User: The target is a phage ABA sandwich domain-containing protein from the Bacillus cereus group, possibly just one domain of it.

Target sequence: MTNREIDNLVAEKILEWDEKDFAMMALLTGTNPDFSPSTRMQDAELIKIKLSDNFTFELNTKGKDKEAIFWSKDTETGFGGSDETEAMAICLAGLKAVGTDLSEVA

Starting nanobody binder: QVQLQESGGGLVQAGGSLRLSCAVSGIAVSRASMYWYRQAPGKQRELVAIIIIFDMIAYADSAKGRFTISRDNTKNTVYLQMDNLKPEDTAVYYCNAHRRRVDYWGQGTQVTVSS

Backbone model:
Amino acid sequence: MTNREIDNLVAEKILEWDEKDFAMMALLTGTNPDFSPSTRMQDAELIKIKLSDNFTFELNTKGKDKEAIFWSKDTETGFGGSDETEAMAICLAGLKAVGTDLSEVA
Amino acid sequence: QVQLQESGGGLVQAGGSLRLSCAVSGIAVSRASMYWYRQAPGKQRELVAIIIIFDMIAYADSAKGRFTISRDNTKNTVYLQMDNLKPEDTAVYYCNAHRRRVDYWGQGTQVTVSS
């Protein structure tokens, strides 16, 4: 999956933007919103904030990789994502935590 | 039940300021996309400002630099600060909450800007 595909999934699946939100932002800005959680940590932090009601967050460094884990407060299940960058690791973990199937895209 | 109540409209001289409030019940403003629209007599309703989930904000060209949308999650209220008002800003202003393909509307508040 490309970074843009991940960014769009985060907006849709985690932040719950729908087609009206995308269309109205584009109408006013003349372009799609500059939202890049896969590459910008300030945008990736929004994922941690959105999920904090239902999850706790853990970040581990394993060699050159970052491992992000969202732990469900209800079930204590962990949803993990790994990447060389923290921002992408957070995106992947967050998408798994909300039930997005990444296997069909990869 | 979701309800939106606009307030803060009124008559103001050109160059003046008003702050509109949209008090929301039944849904958290932090979990909805919030919009301000306006409709002048004889014109179509037009989008003025957006604040969507996680404070992604945009403005219509006519509002940029003069209007500021914000929200207070503890009061469950969205604001539109309107500065340097012009007669062409005269309209009924509507608050809209959008979530999961459903739109909720307030009754509107009149803003009248005299020269």

What is the site like?

Model: It spans helices and loops, mixing hydrophobic target residues such as L15, W17, M25 and L28 with charged ones such as E16, D18, K20 and D21. All structures and outcomes here come from predictions, and none is measured. Numbering is sequential along each chain, not by an antibody scheme.

User: What happens with S to N at position 33 and H to Y at position 98 of the binder?

Model: These sit in the binding loops CDR1 and CDR3. The starting design has no reliable placement on the target, so their contacts are unknown. The candidate underperforms the start in silico. Its placement is also uncertain, and neither replacement can be singled out.

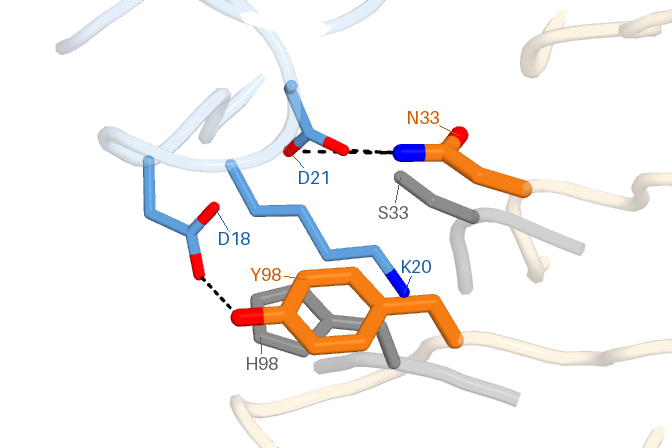
S to N at position 33 and H to Y at position 98, with old side chains gray, new ones orange and target D18, K20 and D21 blue. In every panel, a dashed line is a polar contact in that particular model; the text counts only contacts that most of the models share.

User: And R to K at position 31, in CDR1, with R to Y at position 100, in CDR3?

Model: Neither arginine has known partners. The pair ties in silico with the running best, still the starting design, and the binding mode stays unresolved.

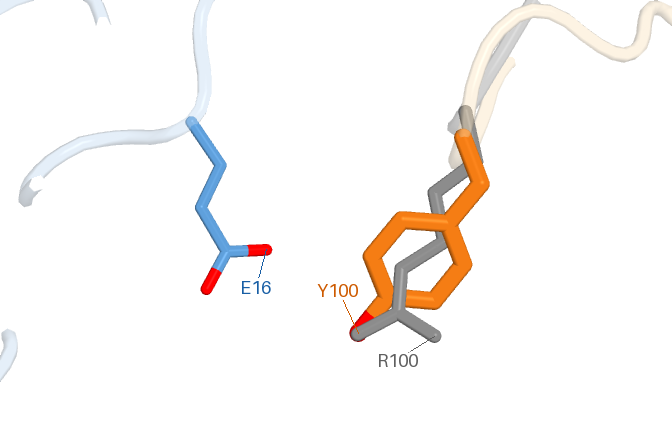
R to Y at position 100, with target E16.

User: What about R to Y at position 100 alone?

Model: With R100's contacts unknown, trading its charge for a ring makes no real difference in silico. Y100 only grazes target E16, probably too lightly to matter.

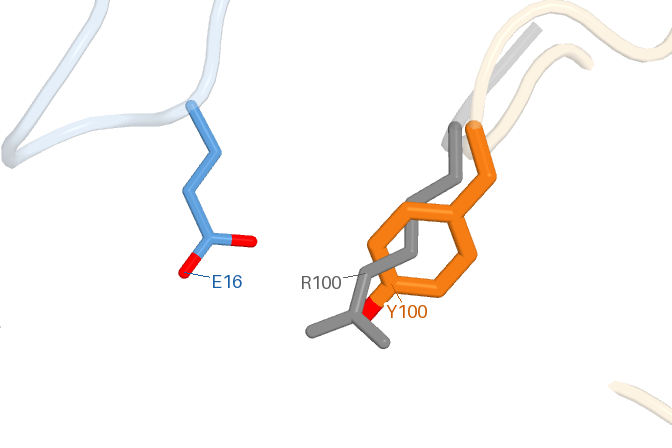
R to Y at position 100, shown with target E16.

User: How about S to N at position 33 with I to T at position 50, in CDR2?

Model: Neither original residue can be located against the target. This more polar candidate matches the running best in silico, and its docking remains uncertain.

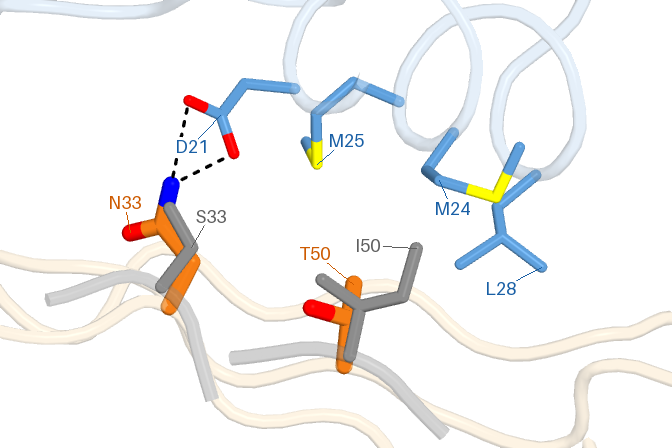
S to N at position 33 and I to T at position 50, with target D21, M24, M25 and L28.

User: And S to K at position 33 with Y to R at position 59, in CDR2?

Model: The old contacts are again unknown. The computed outcome is about the same, and the added positive charge does not settle the nanobody on the target.

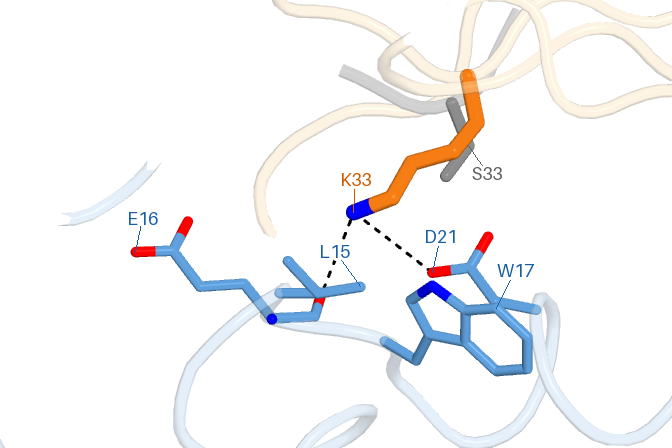
S to K at position 33, with target L15, E16, W17 and D21.

User: What does I to T at position 50 do by itself?

Model: I50 has no assignable partner. The candidate is level with the running best in silico. T50 rests against target L28, plausibly through its methyl group, without evident benefit.

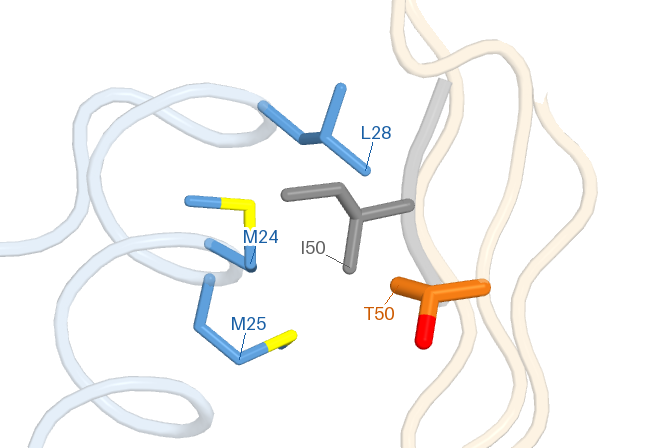
I to T at position 50, with target M24, M25 and L28.

User: And R to Y at position 101, in CDR3?

Model: R101's neighbors on the target are undetermined. The replacement is neutral in silico, and no dependable arrangement emerges.

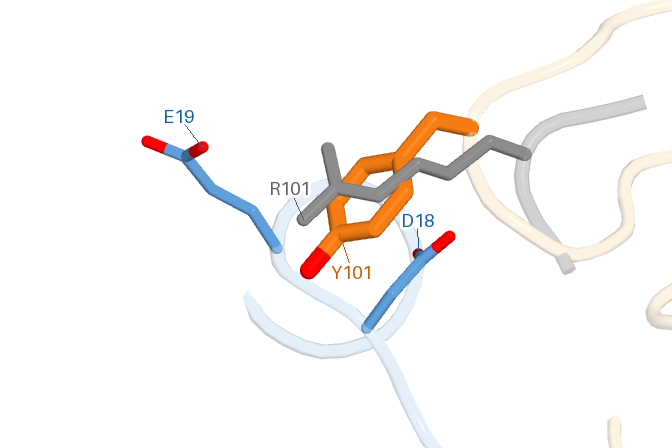
R to Y at position 101, with target D18 and E19.

User: What about S to I at position 33?

Model: What the serine touches is unclear. In silico, this candidate underperforms the running best. Isoleucine's branched, nonpolar side chain may suit the position poorly, but there is no trustworthy geometry to confirm that.

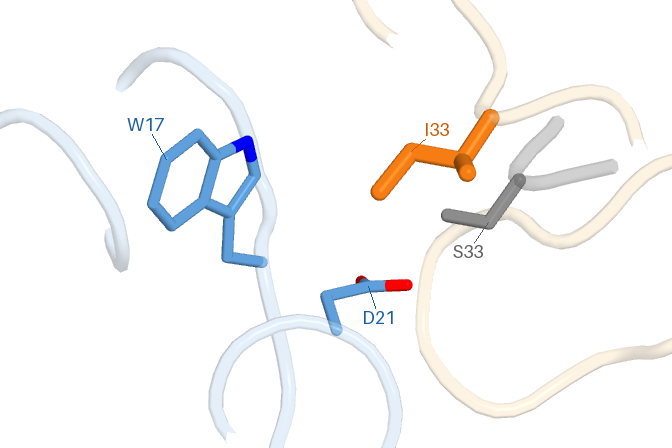
S to I at position 33, with target W17 and D21.

User: How about Y to K at position 35, in CDR1, with M to W at position 56, in CDR2?

Model: Neither has identifiable contacts beforehand. The pair performs like the running best in silico, with the nanobody's orientation still in doubt.

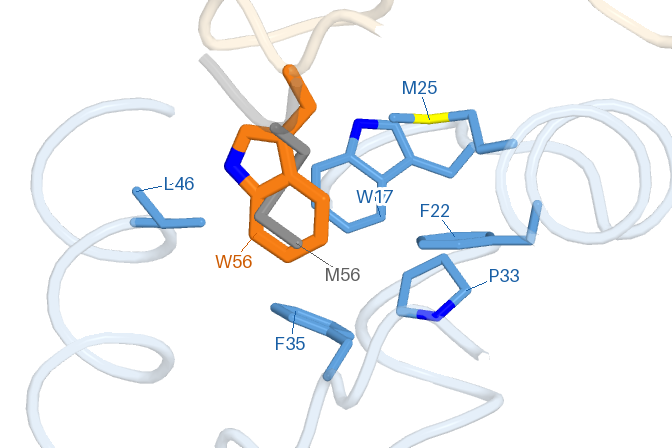
M to W at position 56, with target residues including W17, M25 and F35.

User: And R to S at position 101?

Model: The arginine's partners remain unknown. Shrinking it to serine leaves the computed result essentially unchanged and the interface undefined.

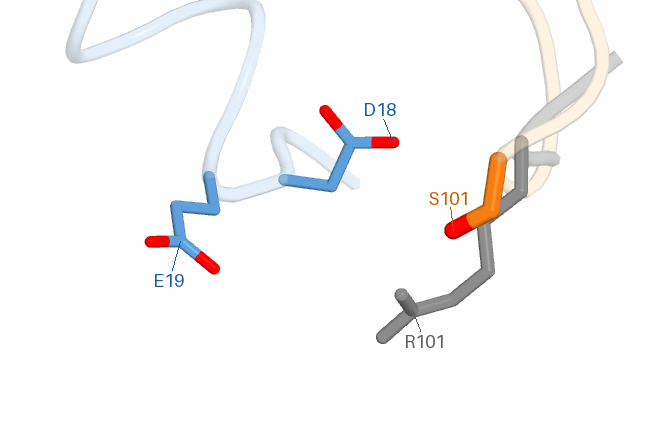
R to S at position 101, with target D18 and E19.

User: What does R to H at position 100 do?

Model: R100 likewise has no established contact. This candidate ties in silico, and the histidine cannot be placed reliably either.

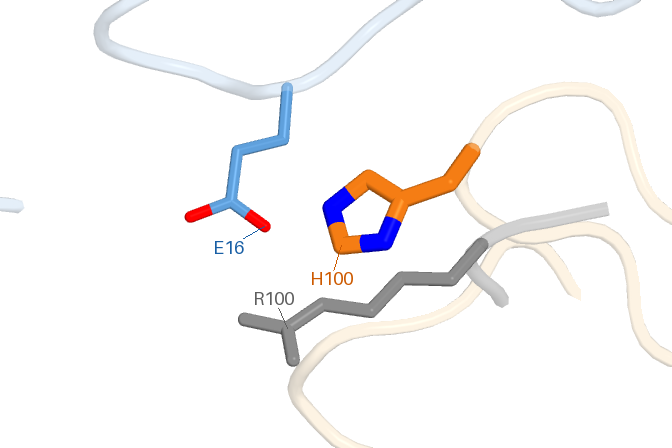
R to H at position 100, with target E16.

User: And I to F at position 52, in CDR2?

Model: I52 has no known partner. The candidate outperforms the start in silico by a wide margin and becomes the running best. The nanobody now has a defined placement, with F52 lying against target W17, D21 and M25. Phenylalanine probably reaches further across this largely hydrophobic patch than the shorter, branched isoleucine can.

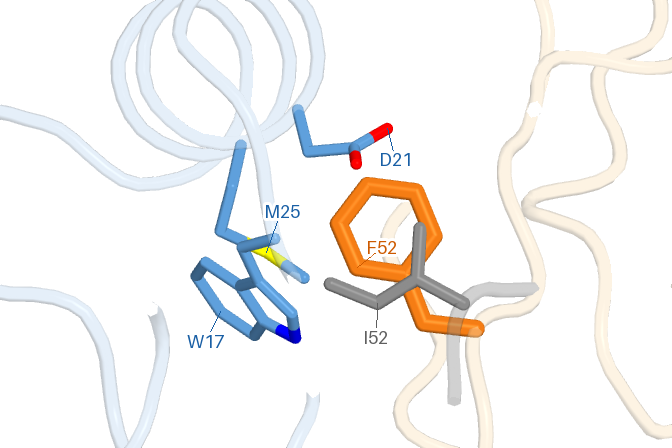
I to F at position 52, with target W17, D21 and M25.

User: What about I to F at position 53, next door?

Model: In the running best, I53 sits against target L15 and K50. The replacement underperforms heavily in silico, so isoleucine stays.

F53 keeps both partners and adds W17, but the surroundings shift. Binder Y35 loses its hydrogen bond to target D21, binder F54 trades target L15 for W17, and binder I50 trades M25 for M24. The ring may crowd its neighbors, at a cost that a new salt bridge from binder R100 to target E16 does not repay.

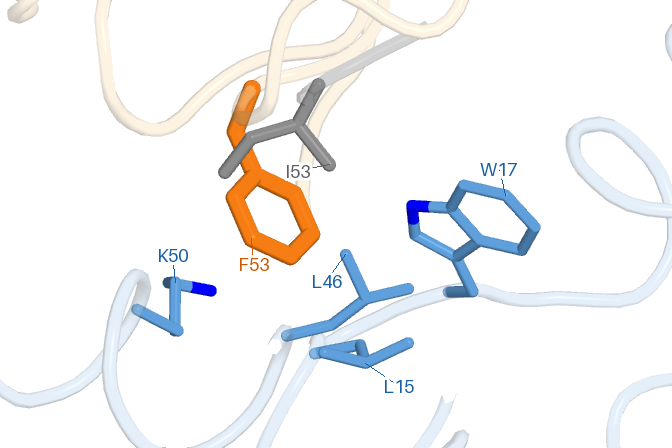
I to F at position 53, with target L15, W17, L46 and K50.

User: And Y to G at position 59?

Model: Y59 only brushes target L28. In silico, the candidate greatly underperforms the running best and is dropped. Glycine retains that faint touch, while binder I50 moves from target M25 to M24 and binder M56 picks up W17. The direct contact does not explain the loss. Tyrosine may support CDR2's shape, which flexible glycine could loosen.

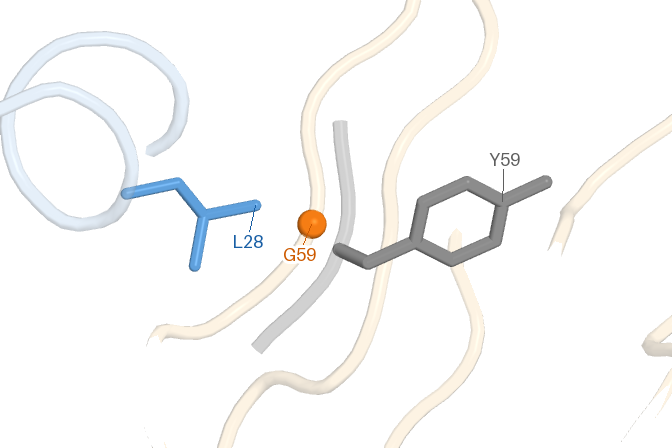
Y to G at position 59, with target L28.

User: How about R to I at position 31?

Model: R31 makes no consistent contact with the target. This candidate outperforms the running best in silico, so I31 is carried forward alongside F52. The isoleucine has no lasting target partner either, but binder R100 gains a salt bridge to target E16. The benefit is presumably indirect, perhaps through altered loop positioning.

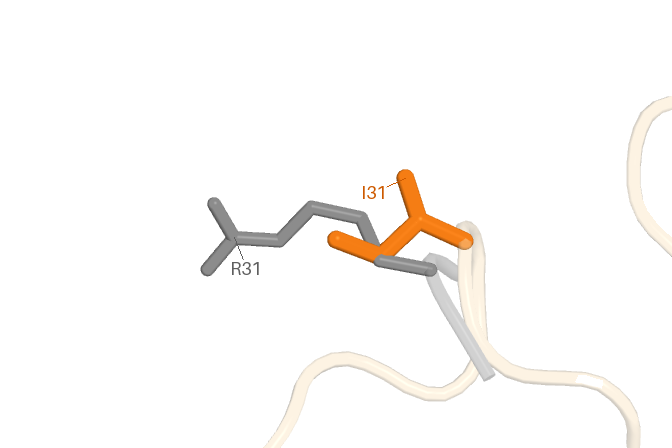
R to I at position 31, with no target residue near enough to show.

User: And R to K at position 101?

Model: R101 now leans on target D18, makes a backbone hydrogen bond to it and forms a salt bridge with E19. The candidate comes out even in silico, so arginine remains. Lysine keeps only the backbone bond, suggesting that the other contacts contribute little.

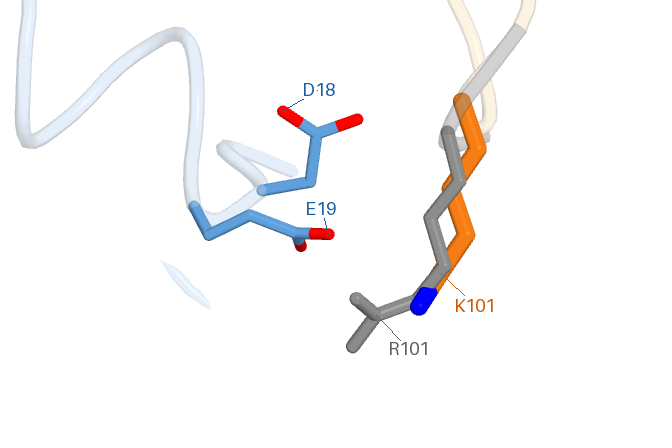
R to K at position 101, with target D18 and E19.

User: What about F to M at position 52 with M to I at position 56?

Model: F52 touches target W17, D21 and M25, while M56 touches L15 and F35. Together the replacements outperform the running best in silico, and both are kept.

M52 holds the same partners, so a ring appears unnecessary there. I56 keeps target F35 and exchanges L15 for W17. Binder A58 also meets target M25, and binder D103 meets K20. Flexible methionine and compact isoleucine may let the surfaces fit more closely, though neither can be credited alone.

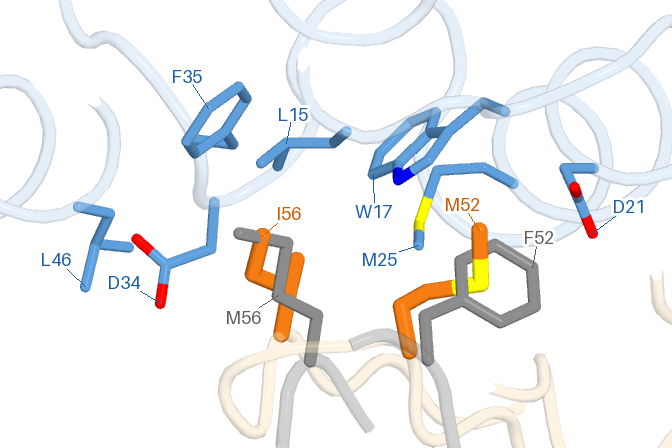
F to M at position 52 and M to I at position 56, with target residues including L15, W17, D21, M25 and F35.

User: Which design is best overall?

Model: The one carrying I31, M52 and I56. It far outperforms the start in silico and has a confidently predicted interface.

Final sequence: QVQLQESGGGLVQAGGSLRLSCAVSGIAVSIASMYWYRQAPGKQRELVAIIMIFDIIAYADSAKGRFTISRDNTKNTVYLQMDNLKPEDTAVYYCNAHRRRVDYWGQGTQVTVSS

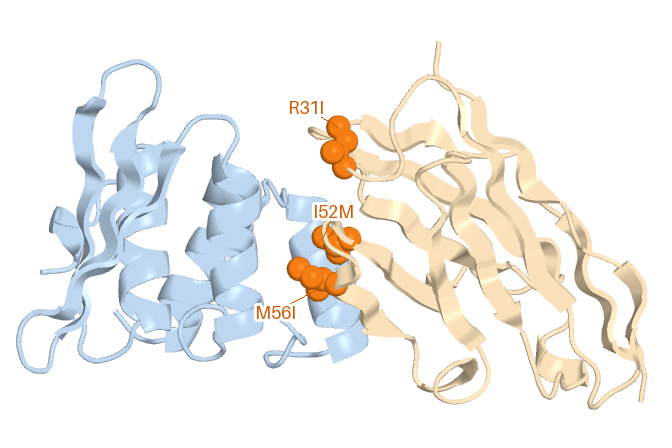
The final complex, with the target pale blue, the binder pale orange and side chains that differ from the start as orange spheres.

User: What does this target want from a binder?

Model: The predictions favor a hydrophobic face centered on CDR2. Position 52 suits a nonpolar side chain with reach, methionine or phenylalanine, against target W17 and M25. Binder I53 and F54 cover target L15 and K50, I56 meets W17 and F35, and I50, A58 and framework L47 share the patch formed by target M24, M25 and L28.

Polar partners complete the modelled interface. Binder S33 and Y35 hydrogen-bond to target D21, H98 to D18, and N96 to K20. Binder R99 and R100 pair with target E16, and D103 with K20, while position 101 makes a backbone bond to D18 with either arginine or lysine.

The predictions disfavor phenylalanine at 53, glycine at 59 and, at least in the starting design, isoleucine at 33. They also prefer isoleucine to arginine at 31, so residues with little direct contact deserve attention too.